# Side-chain changes in a minibinder against ZapA

The target was cell division protein ZapA from Pseudomonadota.

Target sequence: MSRKNLTVKFAGTEYECANEQEYNDLVLCVSRAENTLRDQALTSVEANDNIKEHHKEGAYMKQSMLLTSNPETMMPAVETEYVSLLREREQLRKQAEYGNELSDDNERTRDEGMSMA

Starting binder sequence: QSSVYDYDGYLREKARIVELIVEAGEEGDEELLELVKEEKRKPVESPESRERQMRKLRAIAKEIEARRARRR

Predicted complex (target, then binder):
Amino acid sequence: MSRKNLTVKFAGTEYECANEQEYNDLVLCVSRAENTLRDQALTSVEANDNIKEHHKEGAYMKQSMLLTSNPETMMPAVETEYVSLLREREQLRKQAEYGNELSDDNERTRDEGMSMA
Amino acid sequence: QSSVYDYDGYLREKARIVELIVEAGEEGDEELLELVKEEKRKPVESPESRERQMRKLRAIAKEIEARRARRR
Repeated sequence: MSRKNLTVKFAGTEYECANEQEYNDLVLCVSRAENTLRDQALTSVEANDNIKEHHKEGAYMKQSMLLTSNPETMMPAVETEYVSLLREREQLRKQAEYGNELSDDNERTRDEGMSMA
Repeated sequence: QSSVYDYDGYLREKARIVELIVEAGEEGDEELLELVKEEKRKPVESPESRERQMRKLRAIAKEIEARRARRR
């Protein structure tokens, strides 16, 4: 049973998305993960006083490439962004349901027993 | 119809450009580094932003290659 193929390739992995929303969500998470890792790379370069000014851009770009191409850093970053996206979406649902709370009783997103009561 | 978002392909293209930028920094080409500094530290917040940044990086790479050709 084939549907249209919605593939996201990152960190040496291919993910086949079930629908356009999942595809768009994952693409967004990959972009946000890249941002997070680029920010880590920038922080590392700025913290290293031994890097001369004319080497800083190269060092930053190399470190960014290292972090975004490595599954050990990129996969957790994408997962973190996906969890954050789900939490943001849940927060918006709760706000929209503020006057309707009794009709919604089921599912909370639970990635990890995320109880914060 | 198929849609493929190939982030790893983007990284392979970017790696070639990053190599050129690193070499320019090792050569101490301050004029090229200033150009690079202005254009690539902005966050990538969307696929459109990444594509825009990639176009600018390609233009910088062409400038690096052109300046090296003039020096020969």

Every structure and every effect on binding described here was predicted by computation, and none was measured.

## Round 1: S3E

S3E left the binder's predicted hold on the target about as it was in the starting design. In the binder's strand, S3 made backbone hydrogen bonds with target N5 and T7 and rested against target Y23. Glutamate kept all of this and also reached target L6. Strand pairing depends on main-chain atoms, which probably explains why the side chain could be exchanged. The change was not kept.

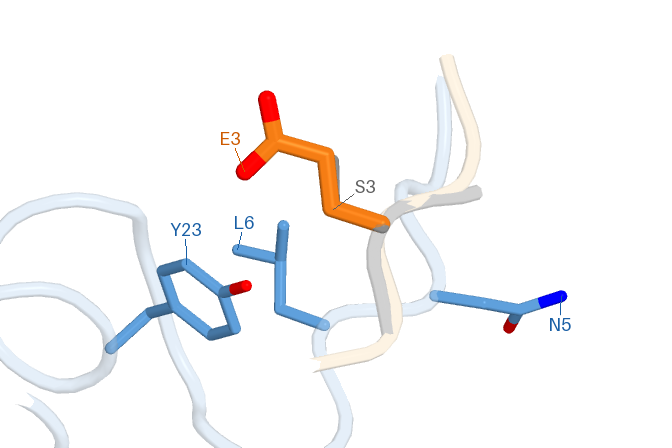
S3E beside target N5, L6 and Y23, with the old side chain in gray, the new one in orange and the target's residues in blue. Here and below, any dashes link polar atoms that lie close in one sampled model; the text goes by what most predictions agree on, which may be fewer bonds.

## Round 2: S46D

Set against the starting design, S46D roughly matched it in predicted binding. S46, in a binder loop, only grazed target S31, and aspartate did the same. The added negative charge apparently found little to attract or repel, and serine stayed.

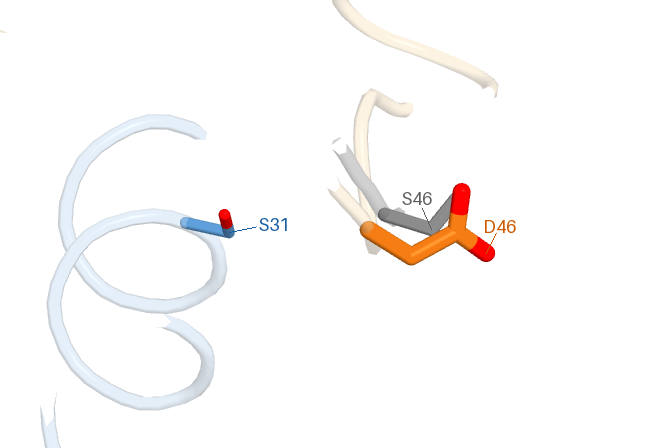
The S46D change, shown with target S31.

## Round 3: E45M

With E45M, modelled binding held about steady. The binder's loop residue E45 brushed target L28 and N35, and methionine added only a faint contact with target S31. Elsewhere, binder L57 lost contact with target M61. A hydrophobic side chain generally pays off when it is buried, and this one seemed to find no pocket. The change was set aside.

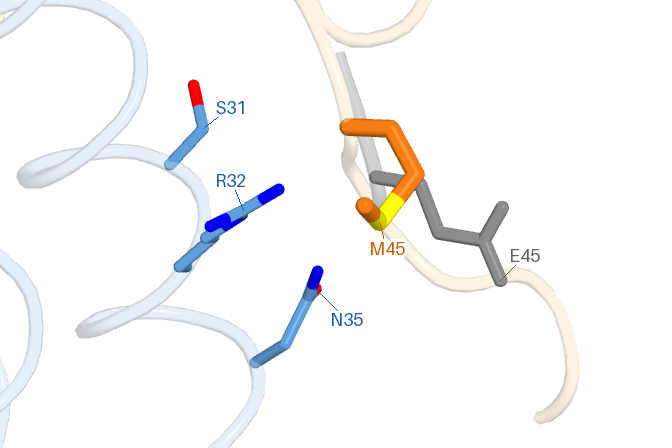
E45M with target S31, R32 and N35.

## Round 4: Q1D

For the Q1D variant, the computed strength of binding stayed much the same. At the binder's N-terminus, Q1 lay loosely beside target K4 and N5. D1 formed a main-chain hydrogen bond with target N5, and binder S2 settled against that residue too, while binder L57 parted from target M61. Extra pairing at a chain end, where strands often fray, may be worth little. The starting design remained the best so far.

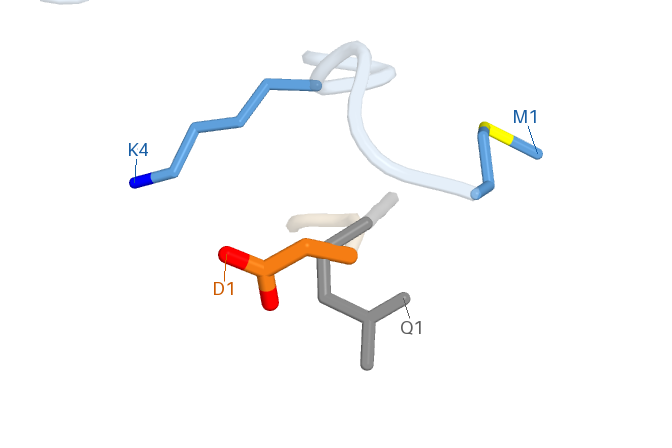
Q1D alongside target M1 and K4.

## Round 5: D8V

D8V was predicted to impair binding severely. In the binder's first helix, D8 lay against target F10 and hydrogen-bonded to the backbone of target A11 and G12. A short carboxylate suits the exposed amide groups of such a loop, whereas a valine side chain cannot form hydrogen bonds. Loss of this anchor is a plausible cause, although the variant could not be placed on the target reliably enough to confirm it. D8 was retained.

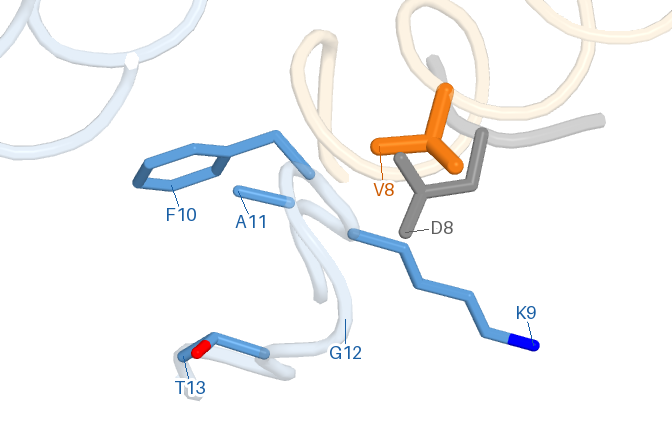
D8V, superimposed on the earlier design's pose, with target K9, F10, A11, G12 and T13.

## Round 6: S46Q

The computed verdict on S46Q was essentially unchanged binding. Where serine had skimmed target S31, glutamine made no lasting contact with the target, and far from the change, binder Q1 came to rest on target K4. Together with S46D, this suggested that the side chain at this loop position contributed little. The change was dropped.

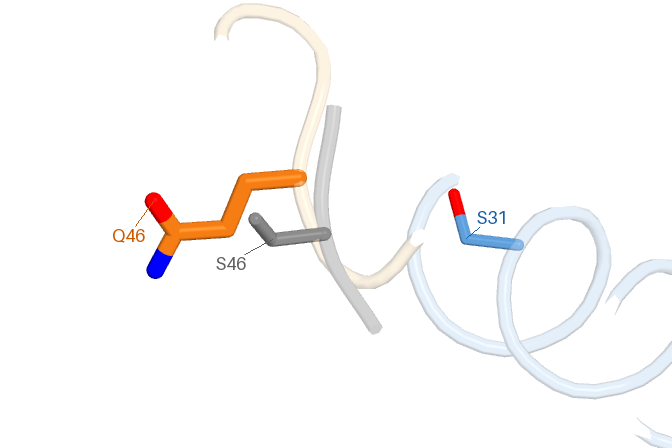
S46Q in close-up with target S31.

## Round 7: P47E

P47E left the expected grip on the target about where it had been. P47, at the start of the binder's third helix, leaned on target V27, while glutamate found no stable partner. Binder S2 gained contact with target N5, but binder V4 lost target T7 and binder L57 lost target M61. The proline's small nonpolar contact thus appeared dispensable, though replacing it brought no advantage and P47 stayed.

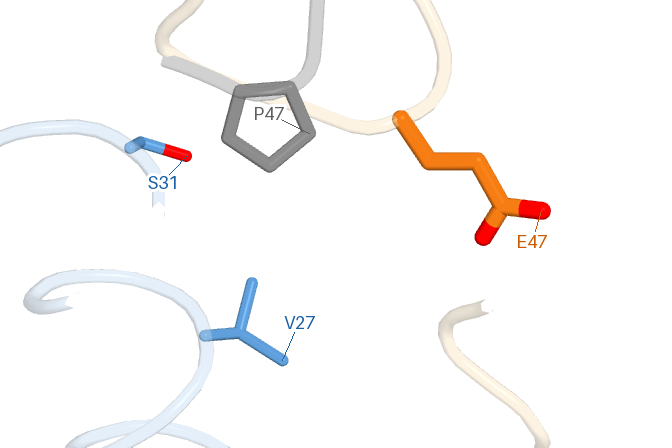
P47E with target V27 and S31.

## Round 8: E45K

Compared with the starting design, still the best so far, E45K fell far short in predicted binding and was rejected. E45 had only fleeting contact with target L28 and N35, and the lysine variant gave no dependable bound arrangement, so the contacts did not explain the loss. Since methionine had been tolerated, removal of the acid was unlikely to be the whole cause. The positive charge itself may have been unfavorable in this loop.

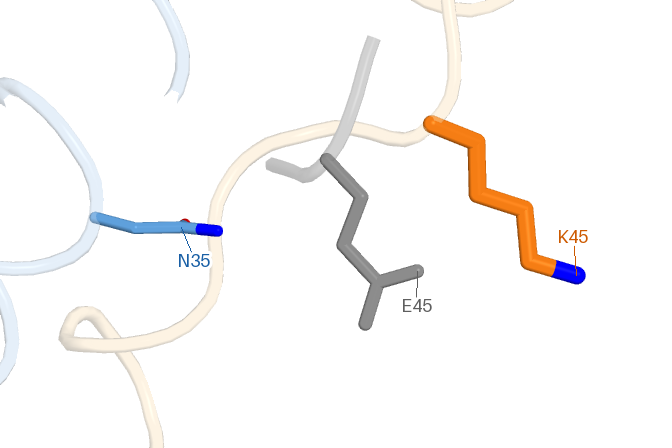
E45K, overlaid on the earlier design's pose, with target N35.

## Round 9: Y7N

With Y7N, modelled binding worsened greatly. Y7, at the start of the binder's first helix, paired its backbone with target K9 and set its ring among target F10, V30, E34, T68 and M74, also hydrogen-bonding to E34. It thereby bridged the target's strand and helices. No trustworthy complex emerged for the variant, but small, polar asparagine presumably could not fill this largely nonpolar pocket. Tyrosine was kept.

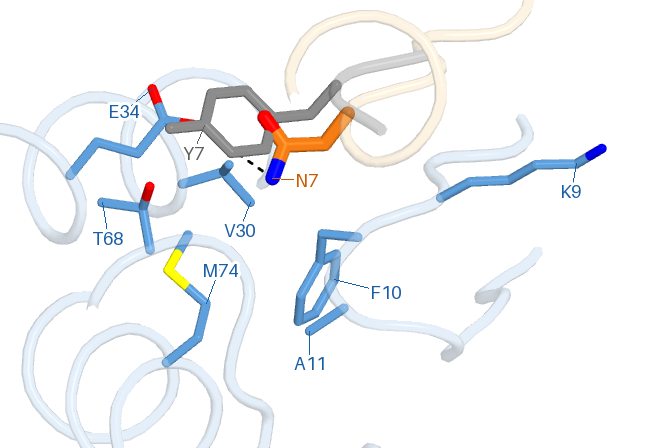
Y7N among target K9, F10, A11, V30, E34, T68 and M74.

## Round 10: D6E

For the D6E variant, the predicted strength of binding shrank sharply. D6 closed the binder's strand and lay against target K9, while the variant's position on the target was uncertain. That modest contact did not account for so large an effect. Glutamate has the same charge and is only one methylene longer, so the geometry where the strand turns into the first helix may have required the shorter side chain. The change was discarded.

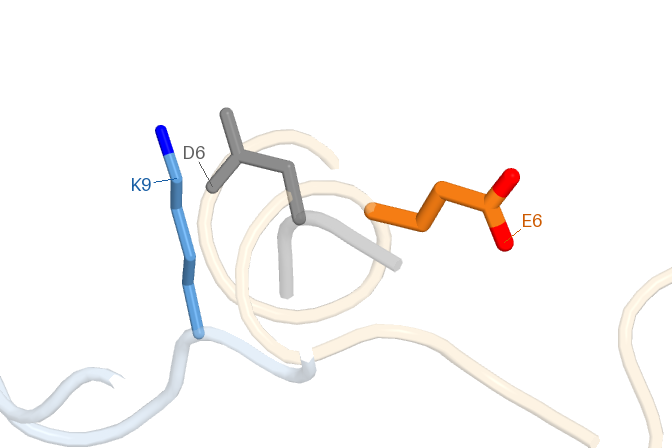
D6E, placed on the earlier design's pose, with target K9.

## Round 11: K40R

K40R was predicted to improve binding. In the binder's second helix, K40 lay along target E57 and formed a salt bridge with it, while its backbone hydrogen-bonded to target R38. Arginine preserved these interactions and also reached target L42 and Y60. Elsewhere, binder I21 met target E57 and binder R50 pressed against target S31, although binder K42 lost its backbone hydrogen bond to target R38.

Arginine carries lysine's charge on a broad, flat group that can lie against aromatic and aliphatic side chains. The gain plausibly came from covering more of the target without giving up the ion pair. The K40R variant became the best design so far and the basis for what followed.

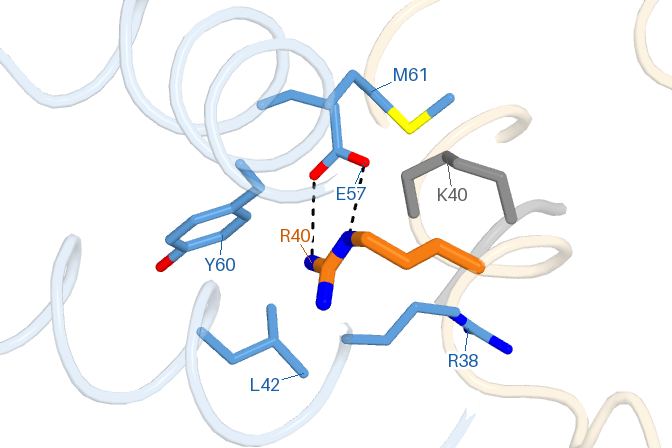
K40R with target R38, L42, E57, Y60 and M61.

## Round 12: S3Y

The verdict on S3Y was predicted binding about equal to that of the K40R design. Like glutamate before it, tyrosine preserved the backbone pairing with target N5 and T7 and the contact with target Y23, and added target L6. Small, acidic and aromatic residues had now fared alike here, supporting the inference that the main chain did the work. Serine was left in place.

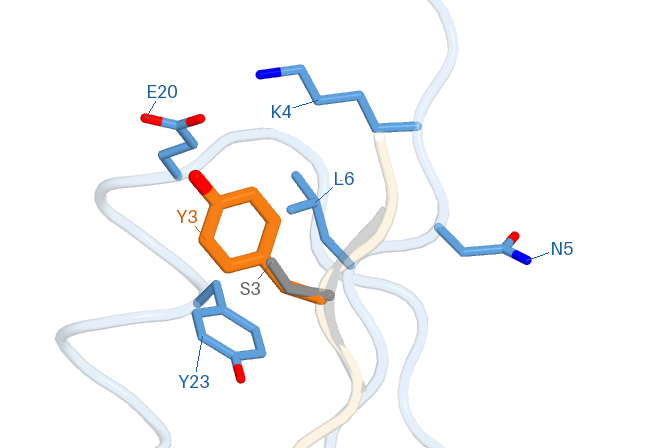
S3Y beside target K4, N5, L6, E20 and Y23.

## Round 13: V4S

V4S left the modelled hold close to that of the best design so far. On the binder's strand, V4 lay across target T7 and K9. Serine gave up that packing and hydrogen-bonded to T7 instead. Threonine offers both a methyl and a hydroxyl group, so a polar contact may have compensated for the nonpolar ones. The change was not carried forward.

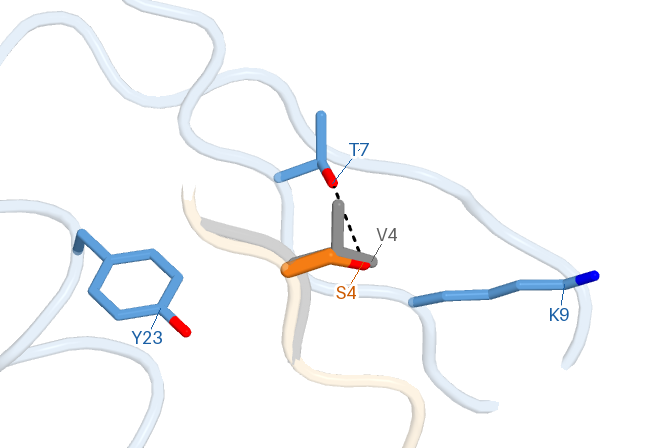
V4S with target T7, K9 and Y23.

## Round 14: Y7F

Against the best design so far, Y7F came out roughly level in computed binding. Phenylalanine retained the backbone bond to target K9 and the ring's contacts with target F10, V30, E34, T68 and M74. Binder Y10 and Q53 also gained hydrogen bonds to target R38. The tyrosine hydroxyl therefore seemed expendable, which pointed to the ring as the useful part. With no gain from the change, Y7 stayed.

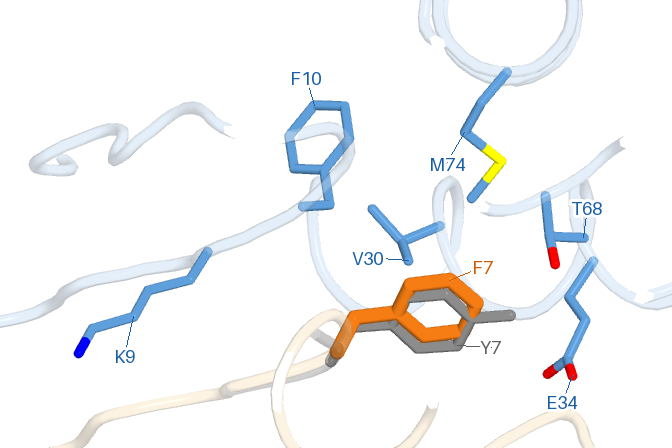
Y7F among target K9, F10, V30, E34, T68 and M74.

## Round 15: Y7L

With Y7L, expected binding became far weaker. Leucine still paired with the backbone of target K9 and touched target F10 and V30, but no longer reached target E34, T68 or M74. The binder shifted: its L11 moved from target T68 to P71 and M74, its D8 came against target A11, and its K14 and V18 lost target M65 and M61, respectively.

Hydrophobicity alone was apparently insufficient. Taken with Y7N and Y7F, the result suggested that the pocket needed the length and flat shape of an aromatic ring. Leucine was rejected.

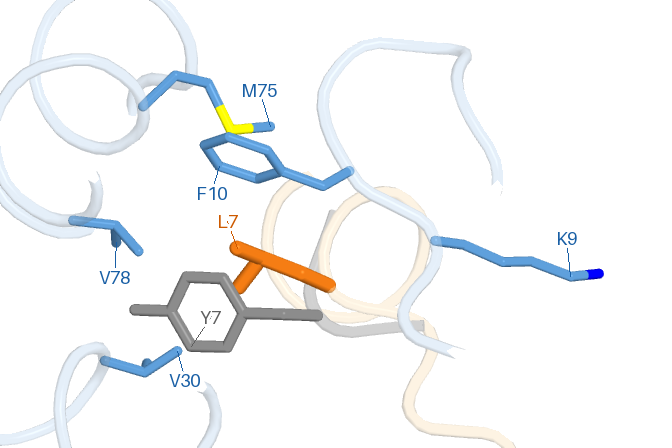
Y7L, with the old binder overlaid on the new pose, beside target K9, F10, V30, M75 and V78.

## Round 16: S2T

For the S2T variant, predicted binding persisted at about the same strength. At the start of the binder's strand, threonine rested on target N5, which serine had scarcely reached, while binder R40 lost contact with target L42. The extra methyl group probably buried too little surface to matter, and the change was not adopted.

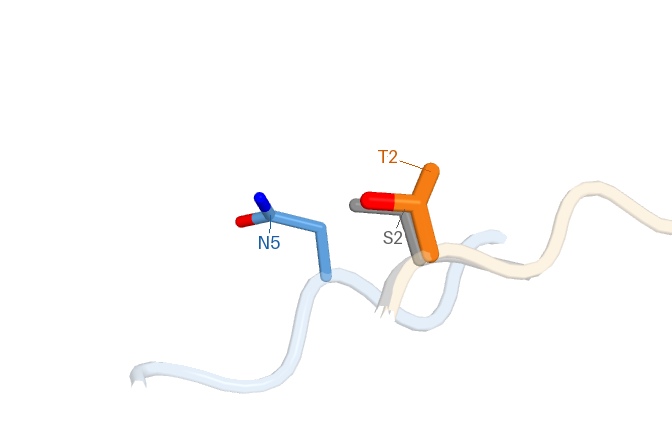
S2T next to target N5.

## Round 17: E26K

E26K was predicted to make little difference to binding. Glutamate and lysine alike only skirted target H55 from the binder's first helix. Packing was lost between binder R40 and target L42, and between binder R50 and target S31, without evident cost. Unlike E45K, this charge reversal was tolerated, so sparse contact alone was a poor guide to a position's sensitivity. E26 remained.

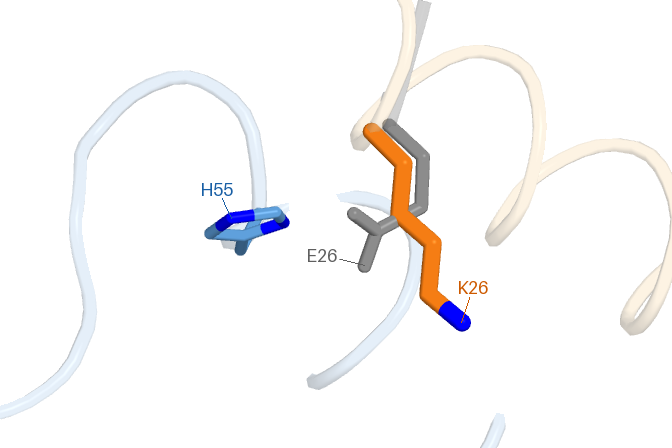
E26K shown with target H55.

## Round 18: V18F

The computed verdict on V18F was greatly reduced binding. In the best design so far, V18 of the binder's first helix nestled against target M61, K62 and M65. Phenylalanine kept the methionines but lost K62. Binder Y7 also lost target T68 and binder I21 lost target E57, though binder K42 regained its backbone bond to target R38. The ring may have been too bulky for the space between the helices, disturbing the fit on either side. Valine was retained.

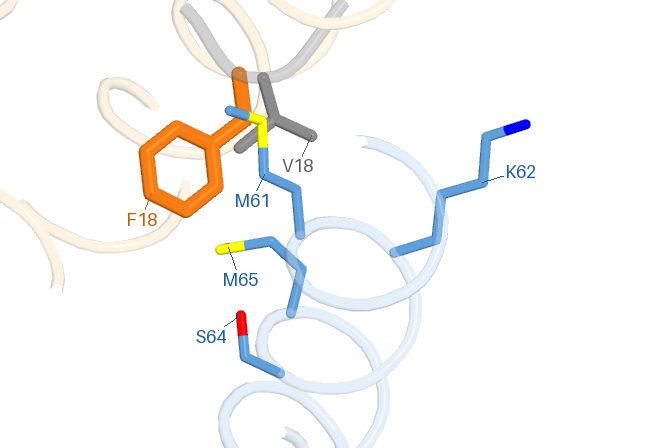
V18F with target M61, K62, S64 and M65.

## Round 19: K14E

K14E left the binder's predicted hold far tighter than that of the K40R design, and the change was kept. In the binder's first helix, K14 had formed a salt bridge with target E34 and touched target M65. Glutamate gave up these contacts and lay against target M61. New hydrogen bonds joined the backbone of binder Y5 to target Y23 and binder Y7 to target T68, and binder V18 reached target G58. Meanwhile, binder V4 lost target K9, and binder Y10 lost its hydrogen bond and packing with target E34.

These contacts did not readily explain so large a gain. One possibility is that the salt bridge repaid little of the cost of shedding water, and that replacing lysine let the helix seat more favorably. An acid may also have eased the crowding of positive charge around target R38.

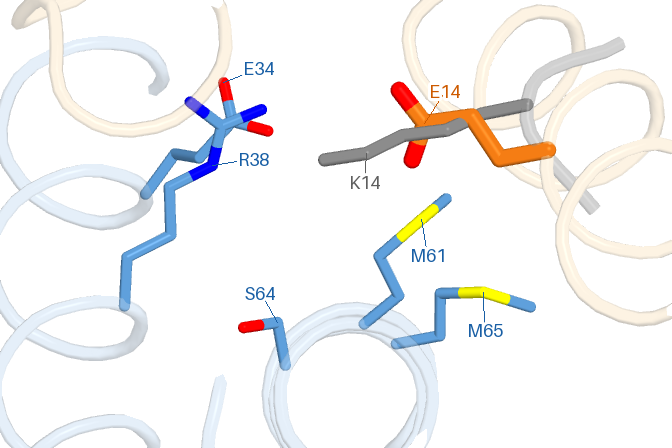
K14E with target E34, R38, M61, S64 and M65.

## The design with K14E and K40R

The best design overall carried K14E and K40R. It was predicted to bind far better than the starting design, and its interface was modelled with confidence.

Final binder sequence: QSSVYDYDGYLREEARIVELIVEAGEEGDEELLELVKEERRKPVESPESRERQMRKLRAIAKEIEARRARRR

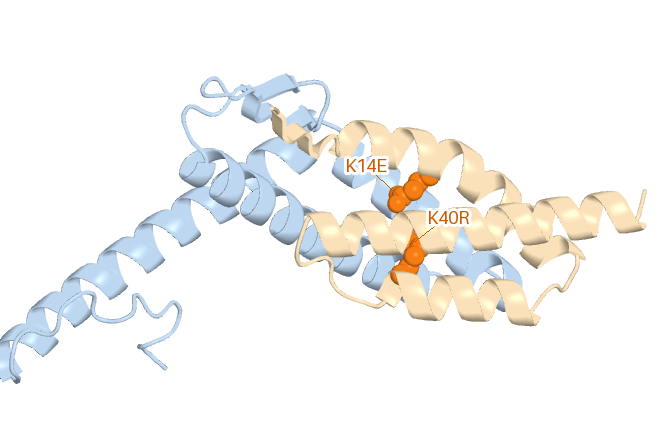
The whole final complex, with the target in pale blue, the binder in pale orange and the changed side chains E14 and R40 as orange spheres.

## What ZapA wants from a binder

The predictions favored a binder strand whose residues 3 and 5, followed by residue 7, paired with the backbone of target N5, T7 and K9. The side chains at binder positions 1 to 4 tolerated every change tried, but the junction with the first helix was exacting. It favored aspartate over glutamate at position 6, tyrosine or phenylalanine at 7 for the pocket around target F10, V30, T68 and M74, and aspartate at 8 for the backbone of target A11 and G12.

Along the target helix bearing M61, the predictions favored a compact valine at binder position 18, glutamate over lysine at 14, and arginine over lysine at 40. In the final model, binder R40 lay on target Y60 and M61, close to the like-charged target R38, while binder R41 had taken over the salt bridge to target E57. Arginine's packing surface may therefore have mattered as much as its charge. Further salt bridges, not tested by any change, linked binder E19 to target K62 and binder R50 to target E34.

The binder changes to avoid, by these predictions, were removing the ring at 7, lengthening the acid at 6, replacing the acid at 8 with valine, and placing a bulky ring at 18 or lysine at 45. The changes tried at binder positions 26, 46 and 47, at the margins of the interface, offered no predicted gain.